Variants of a helical minibinder against a HEPN domain protein

The starting design was a 91-residue minibinder that laid two helices against a largely helical face of its target, a MAE-28990/MAE-18760-like HEPN domain-containing protein. All structures and binding effects described here came from computation rather than experiment.

Target sequence, possibly a single domain of the protein: MNIVDIRAQMEEELTWRQNEIRFLRNQLSYISADQDKKRYRKSLVVMLYAHFEGFCKTVLLIYVDAINHLRIKRNEANPYIKTASLADVFKAYANLDKKCALFKHALPQDEKLHLFSRQVDFVNMIDALWQETAEIPESVIDTESNLKPVVLRKILFRLGFPYDCFAGYEGKINFLLEKRNSIAHGSGKEGLEEKEYSEVETASFAVMEKILKLVIEALENKTYLSVV

Starting binder sequence: GEEQAKKNVERALDRFFDGADDLSDALDKAHAASKADDDAQNNGSVSKKNKRRFKRDHQRAERVAARKLRNHRKQVKRVARALKALREAEQ

The two are predicted to dock like this:
């Protein structure tokens, strides 16, 4: 793993997205009518959200890809990385259609028996599972196309990050999503004031910068590994 | 002249606003499809075939939103050109 290259990749991603929003915002100085400025800021909110969601998703996917390239064994990974890498195993365990071959015709409706059979399969695999490479599926990074603070905390929790890192910004990120949603419903034709937009942009950029820092610190400190 | 440049700015802004509406609608649909997909995956009564259908619908909605974002970014350049032309016409 080359952390210098990963940081450069993430910083390049951050820079072009922030510069696009700044460029778009700077066009406001050439718009003379106050009502047109307010409408323009509504459109900025949509662009700001798209870049906010896209950046957060991209950086977290870069982290997942970096971990997967390490080819660490599950036994070496922390509990969150272990669990994420077992997604297909847990899916098979939960599959109610998979029945014990010995009883599927005689007792097809015995859910407890078929569950026990799947649990036996898991127990028989567990020593081998610990020796396998931990691969995290990209599905762990699910922004739901509505990346509000609770969704971001959920993703961070699944990856083993401190989930409460953004407490000071949650109100402004919720406001961003509220304004994005009001545009989608056709309400709020009056637009957005400069102060409202500026505060949301600042908070969005701050969260993006903090996620980059969080990921890099996790790679540097190897927090994806088991302490033991 | 100046009057034509003002009309061009108005047209560029209208397209930019329309693009923002399209992107916002696509994001809303992607969120709804994500919710439907999640609900289907967690429902034991949903067939395997239908679970795959909900997943594909979700993925398609995300691709549509990505396309709307790319298209909307093109409108940024058009707004900038129209505003530049208006400034030059006012000199």
């Amino acid at each position: 793993m080359n952390i210098v290259d990963i940081r450069a990749q993430m910083e390049e991603e951050l820079t072009w997205r922030q510069n696009e929003i700044r460029f778009l915002r700077n066009q406001l100085s050439y718009i003379s009518a106050d009502q047109d400025k307010k409408r323009y800021r509504k459109s900025l909110v949509v662009m700001l959200y798209a870049h906010f969601e896209g950046f957060c998703k991209t950086v977290l996917l870069i982290y997942v890809d970096a971990i997967n390239h390490l080819r660490i064994k599950r036994n070496e990974a922390n509990p969150y990385i272990k669990t994420a890498s077992l997604a297909d195993v847990f899916k098979a365990y939960a599959n109610l259609d998979k029945k014990c071959a010995l009883f599927k015709h005689a007792l097809p409706q015995d859910e407890k028996l078929h569950l026990f059979s799947r649990q036996v399969d898991f127990v028989n695999m567990i020593d081998a599972l610990w020796q396998e490479t931990a691969e995290i599926p990209e599905s762990v990074i699910d922004t739901e196309s509505n990346l509000k603070p609770v969704v971001l905390r959920k993703i961070l929790f699944r990856l083993g990050f401190p989930y409460d890192c953004f407490a000071g910004y949650e109100g402004k990120i919720n406001f961003l999503l509220e304004k994005r949603n009001s545009i989608a419903h056709g309400s709020g034709k009056e637009g957005l004031e400069e102060k409202e937009y500026s505060e949301v942009e600042t908070a969005s950029f701050a969260v993006m910068e903090k996620i980059l820092k969080l990921v890099i610190e996790a790679l540097e400190n190897k927090t994806y590994l088991s302490v033991v | 002249g100046e009057e034509q440049a003002k009309k061009n700015v108005e047209r560029a802004l209208d397209r930019f606003f329309d693009g923002a509406d399209d992107l916002s609608d696509a994001l809303d649909k992607a969120h709804a499809a994500s919710k439907a997909d999640d609900d289907a995956q967690n429902n034991g009564s949903v067939s395997k075939k239908n679970k795959r259908r909900f997943k594909r619908d979700h993925q398609r909605a995300e691709r549509v939103a990505a396309r709307k974002l790319r298209n909307h970014r093109k409108q940024v350049k058009r707004v900038a050109r129209a505003l530049k032309a208006l400034r030059e016409a006012e000199q």

On binder helix 1, L13, F16, F17, A20 and L23 covered the target stretch from R39 to V46, and L27 lay against target Y49 and R180. Binder S24 and H31 hydrogen-bonded to the target backbone at R180 and E144, respectively. Helix 2 ran from binder E62, close to the like charge of target D142, past a salt bridge between binder R73 and target E20, to binder L83 and R87 beside target Y30. All edits were in the binder, and each candidate was compared with its parent, the best design up to that point.

1. S34D was predicted to be deleterious. The serine had rested against target E144, and the candidate could not be placed on the target with confidence. An aspartate may have been repelled by this acidic loop, which also carries D142. The starting design remained the parent.

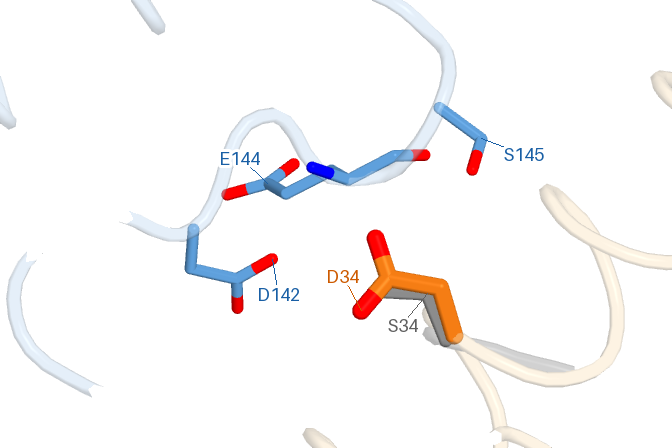
S34D laid onto the parent's pose near target D142, E144 and S145, with the old side chain in gray, the new one in orange and target residues in blue. Only one of the repeated predictions is pictured each time, with dashes for its possible hydrogen bonds; the discussion ignores those that don't recur across predictions.

2. With E62R/L69Y, predicted affinity fell. Binder E62 had sat near target D142, and binder L69 against target M47 and A50. No reliable pose emerged for the candidate, so its contacts could not explain the loss, and neither edit could be blamed alone. Both were dropped.

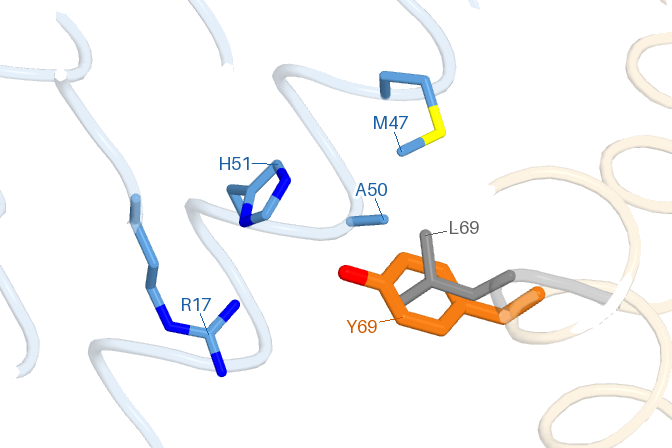
L69Y with target R17, M47, A50 and H51.

3. L69F made the modelled interaction much stronger. The phenylalanine kept the leucine's contacts with target M47 and A50 and also reached H51, suggesting that a broad nonpolar ring covered this patch better. The loss in candidate 2 therefore probably came from the tyrosine hydroxyl, from E62R, or from both. The L69F design became the parent.

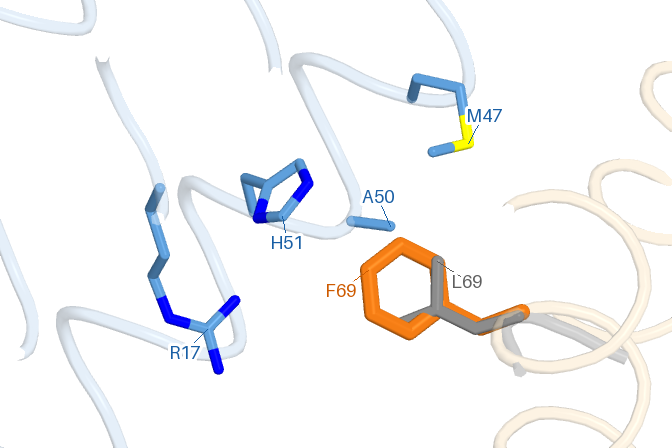
L69F with target R17, M47, A50 and H51.

4. V76Y/R87I was predicted to be strongly deleterious. The valine had touched target F23 and L24, whereas the tyrosine met L24, Y40, L44 and M47 and hydrogen-bonded to S43 and the backbone of L44. Binder position 87 stayed against target Y30. Elsewhere, binder F17 lost target Y40 and binder R73 lost target W16. The bulky ring may have unsettled its neighbours, although the edits were not separated. Neither was kept.

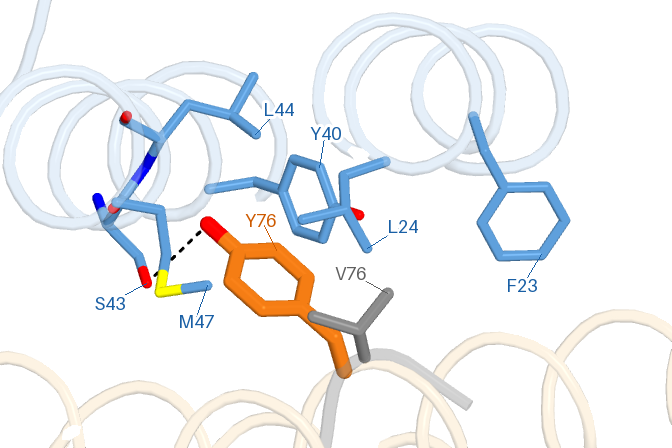
V76Y among target F23, L24, Y40, S43, L44 and M47.

5. L83M was expected to hurt binding. The methionine retained the leucine's contacts with target Y30 and I31 and added Q27, so the contacts did not account for the result. A more flexible side chain may have cost more to hold in place. Leucine stayed.

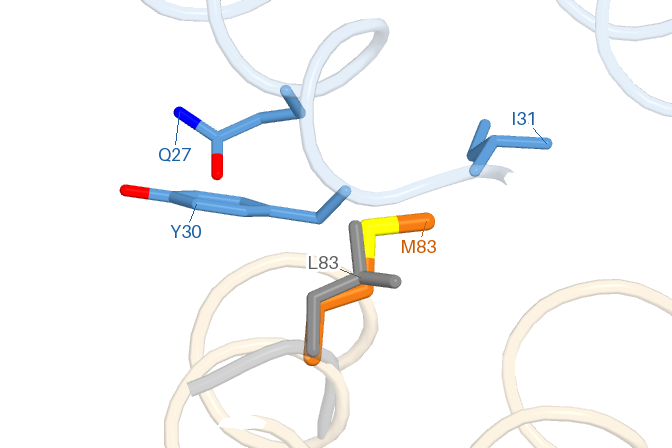
L83M beside target Q27, Y30 and I31.

6. D28N was predicted to be neutral. A salt bridge to target R180 became a hydrogen bond to the same residue, which suggested that an uncharged polar partner served about as well here. The parent was unchanged.

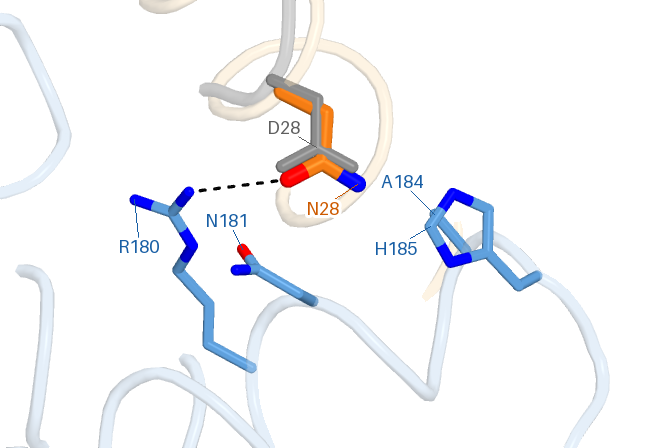
D28N near target R180, N181, A184 and H185.

7. S34L sharply lowered predicted affinity. The leucine still touched target E144, but binder H31 traded its hydrogen bond to the E144 backbone for one to the backbone of target S145. A purely nonpolar side chain offered the acidic loop no polar partner and may have shifted how it lay against the helix. The edit was discarded.

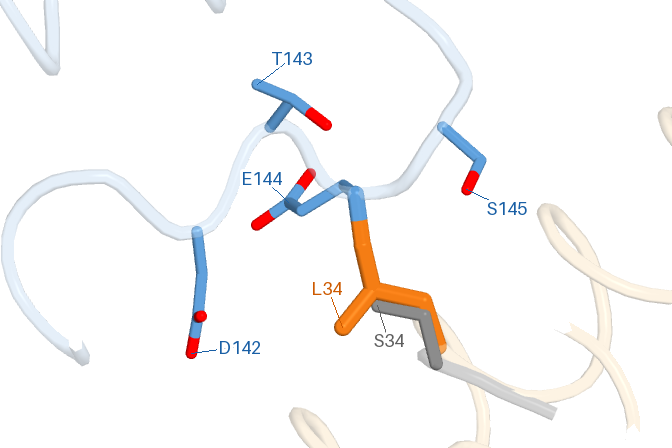
S34L beside target D142, T143, E144 and S145.

8. With S24L, the modelled interaction got much weaker. The serine had fitted against target V46 and A184 while hydrogen-bonding to the R180 backbone. Leucine touched target R180, I183 and A184 but could not supply that bond, and binder L27 lost its contact with R180. The site appeared to suit a small polar residue, and serine was retained.

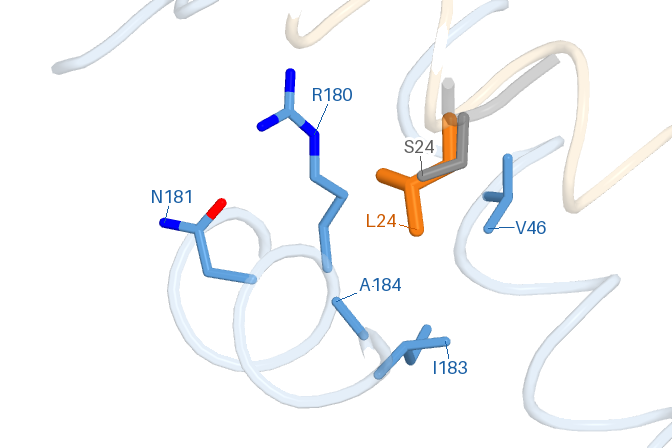
S24L with target V46, R180, I183 and A184.

9. H31N was expected to hurt binding considerably. The histidine had hydrogen-bonded to the backbone of target E144 and leaned on S145 and N146, while the asparagine only grazed the latter pair. Helix 2 also lost contacts with target W16 and F23. The smaller amide probably lacked the ring's reach and surface, and it was not carried forward.

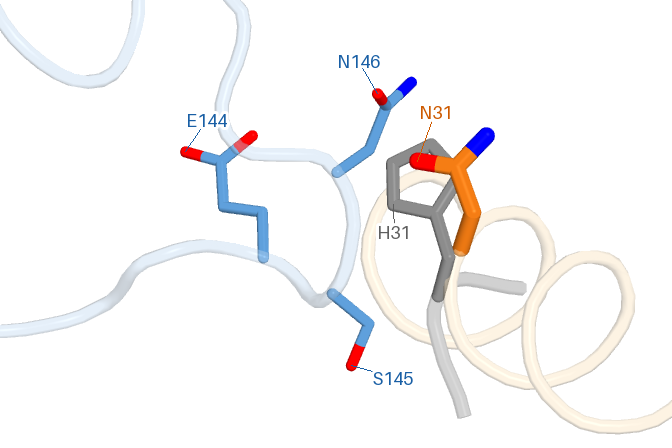
H31N next to target E144, S145 and N146.

10. Predicted affinity fell steeply with V76L. The side chain kept target L24 but exchanged F23 for Y40 and M47. On the other helix, binder S24 and H31 lost their hydrogen bonds to the target backbone, and binder S34 left target E144. Together with candidate 4, this suggested that extra bulk at position 76 pushed the binder out of its seat. The parent kept its valine.

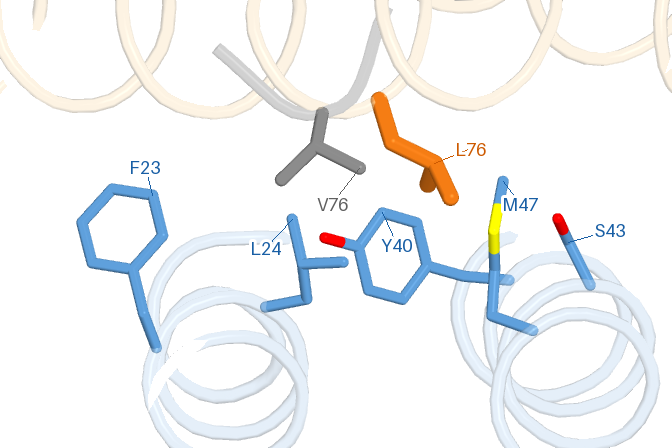
V76L among target F23, L24, Y40, S43 and M47.

11. L27R greatly weakened the modelled interaction. The arginine formed a salt bridge with target E53 but gave up the leucine's contacts with target Y49 and R180. The ion pair apparently did not repay the cost of bringing a long, charged side chain into a site that had held a nonpolar one. The edit was dropped.

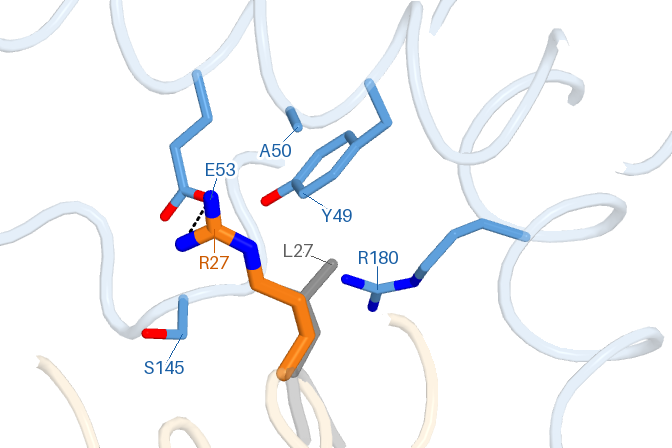
L27R with target Y49, A50, E53, S145 and R180.

12. E10R was predicted to be beneficial. The glutamate had made no lasting contact, whereas the arginine formed a salt bridge with target D36, and this charge match was the likeliest source of the gain. Binder S24 also gained hydrogen bonding to target R180, while binder H31 met target Y49 and lost its bond to the E144 backbone. E10R joined L69F in the parent.

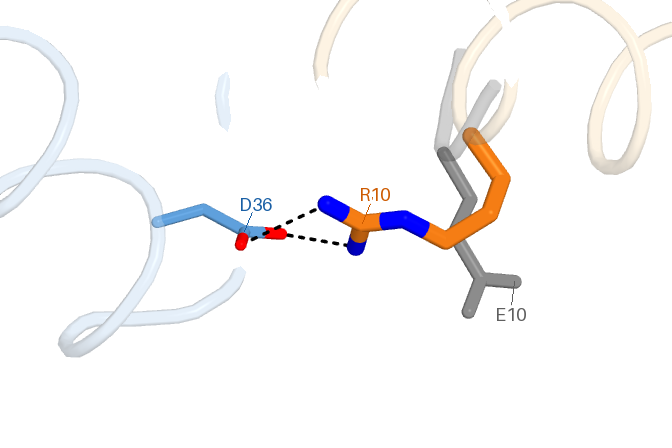
E10R and target D36.

13. Predicted affinity rose with S34Y/V76G. In the parent, binder S34 had touched target E144 and hydrogen-bonded to the T143 backbone. The tyrosine lay along target D142 and E144 and hydrogen-bonded to D142, while the glycine gave up the valine's contact with target F23 and only brushed L24. Binder H31 regained its bond to the E144 backbone and binder H58 bonded to target S145, though S24 lost its added bonding. Tyrosine may have suited the acidic loop and glycine may have eased crowding, but neither was tested alone. Both were carried forward.

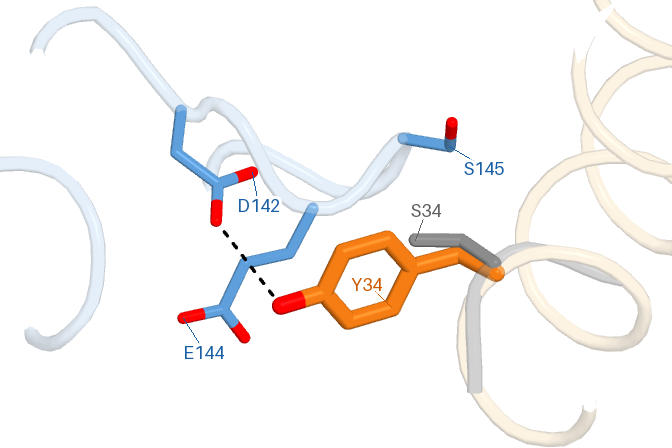
S34Y near target D142, E144 and S145, with the old binder laid onto the new pose.

14. A30V left predicted affinity about the same. Valine made fuller contact with target S145, which alanine had scarcely reached, but binder E62 lost its hydrogen bond to that serine. The changes may have cancelled out, and the parent was retained.

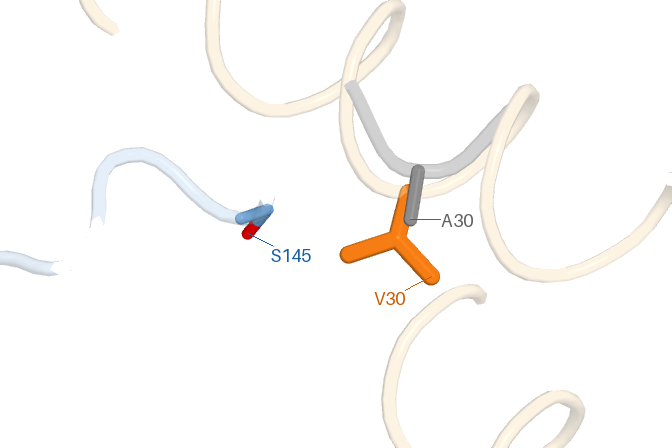
A30V and target S145.

15. L27V was expected neither to help nor to hurt. The shorter side chain kept target R180 and lost Y49, while binder F16 and D21 picked up target L44 and I183, respectively. Set beside candidate 11, this suggested that nonpolar character mattered more here than exact size. The edit was not adopted.

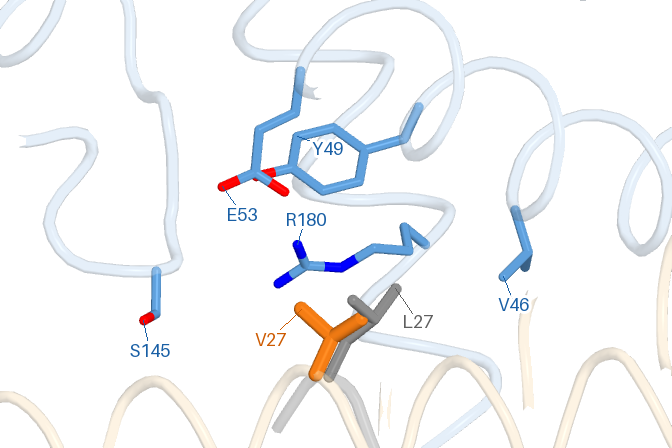
L27V with target V46, Y49, E53, S145 and R180.

The best design overall was candidate 13, which carried E10R/S34Y/L69F/V76G. It was predicted to bind far better than the starting design, and its interface was modelled with confidence.

Final binder sequence: GEEQAKKNVRRALDRFFDGADDLSDALDKAHAAYKADDDAQNNGSVSKKNKRRFKRDHQRAERVAARKFRNHRKQGKRVARALKALREAEQ

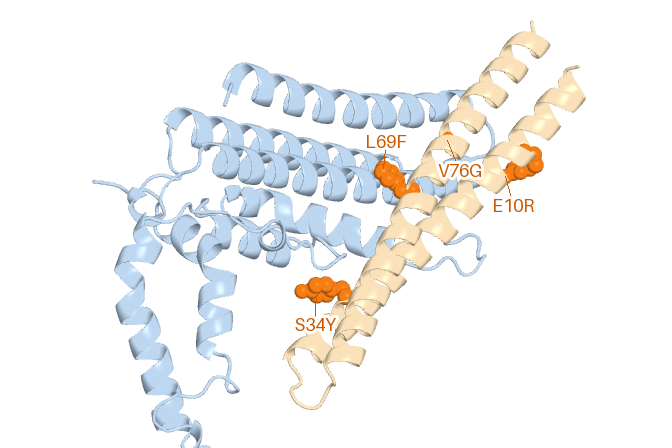
The whole final complex, with the target in pale blue, the binder in pale orange and the side chains that differ from the start as orange spheres.

Against this target, the predictions favored a nonpolar core with polar contacts around it. In the final model, binder F16, F17, A20 and L23 covered the target helix from R39 to M47, and F69 supplied a nonpolar ring against target A50 and H51, the largest predicted gain. Binder R10, D21, D28 and R73 formed salt bridges with target D36, R39, R180 and E20, respectively. Positive charge was favored at binder position 10, whereas a neutral amide sufficed at 28.

The predictions also favored a small hydroxyl side chain at binder position 24 and histidine at 31, both bonding to the target backbone, along with leucine or valine at 27 and leucine over methionine at 83. Tyrosine at 34 and glycine at 76 were favored as a pair. The changes to avoid, on this computed evidence, were anything bulkier than valine at 76, aspartate or leucine at 34, arginine at 27, and replacements that gave up the hydrogen bonds at 24 or 31.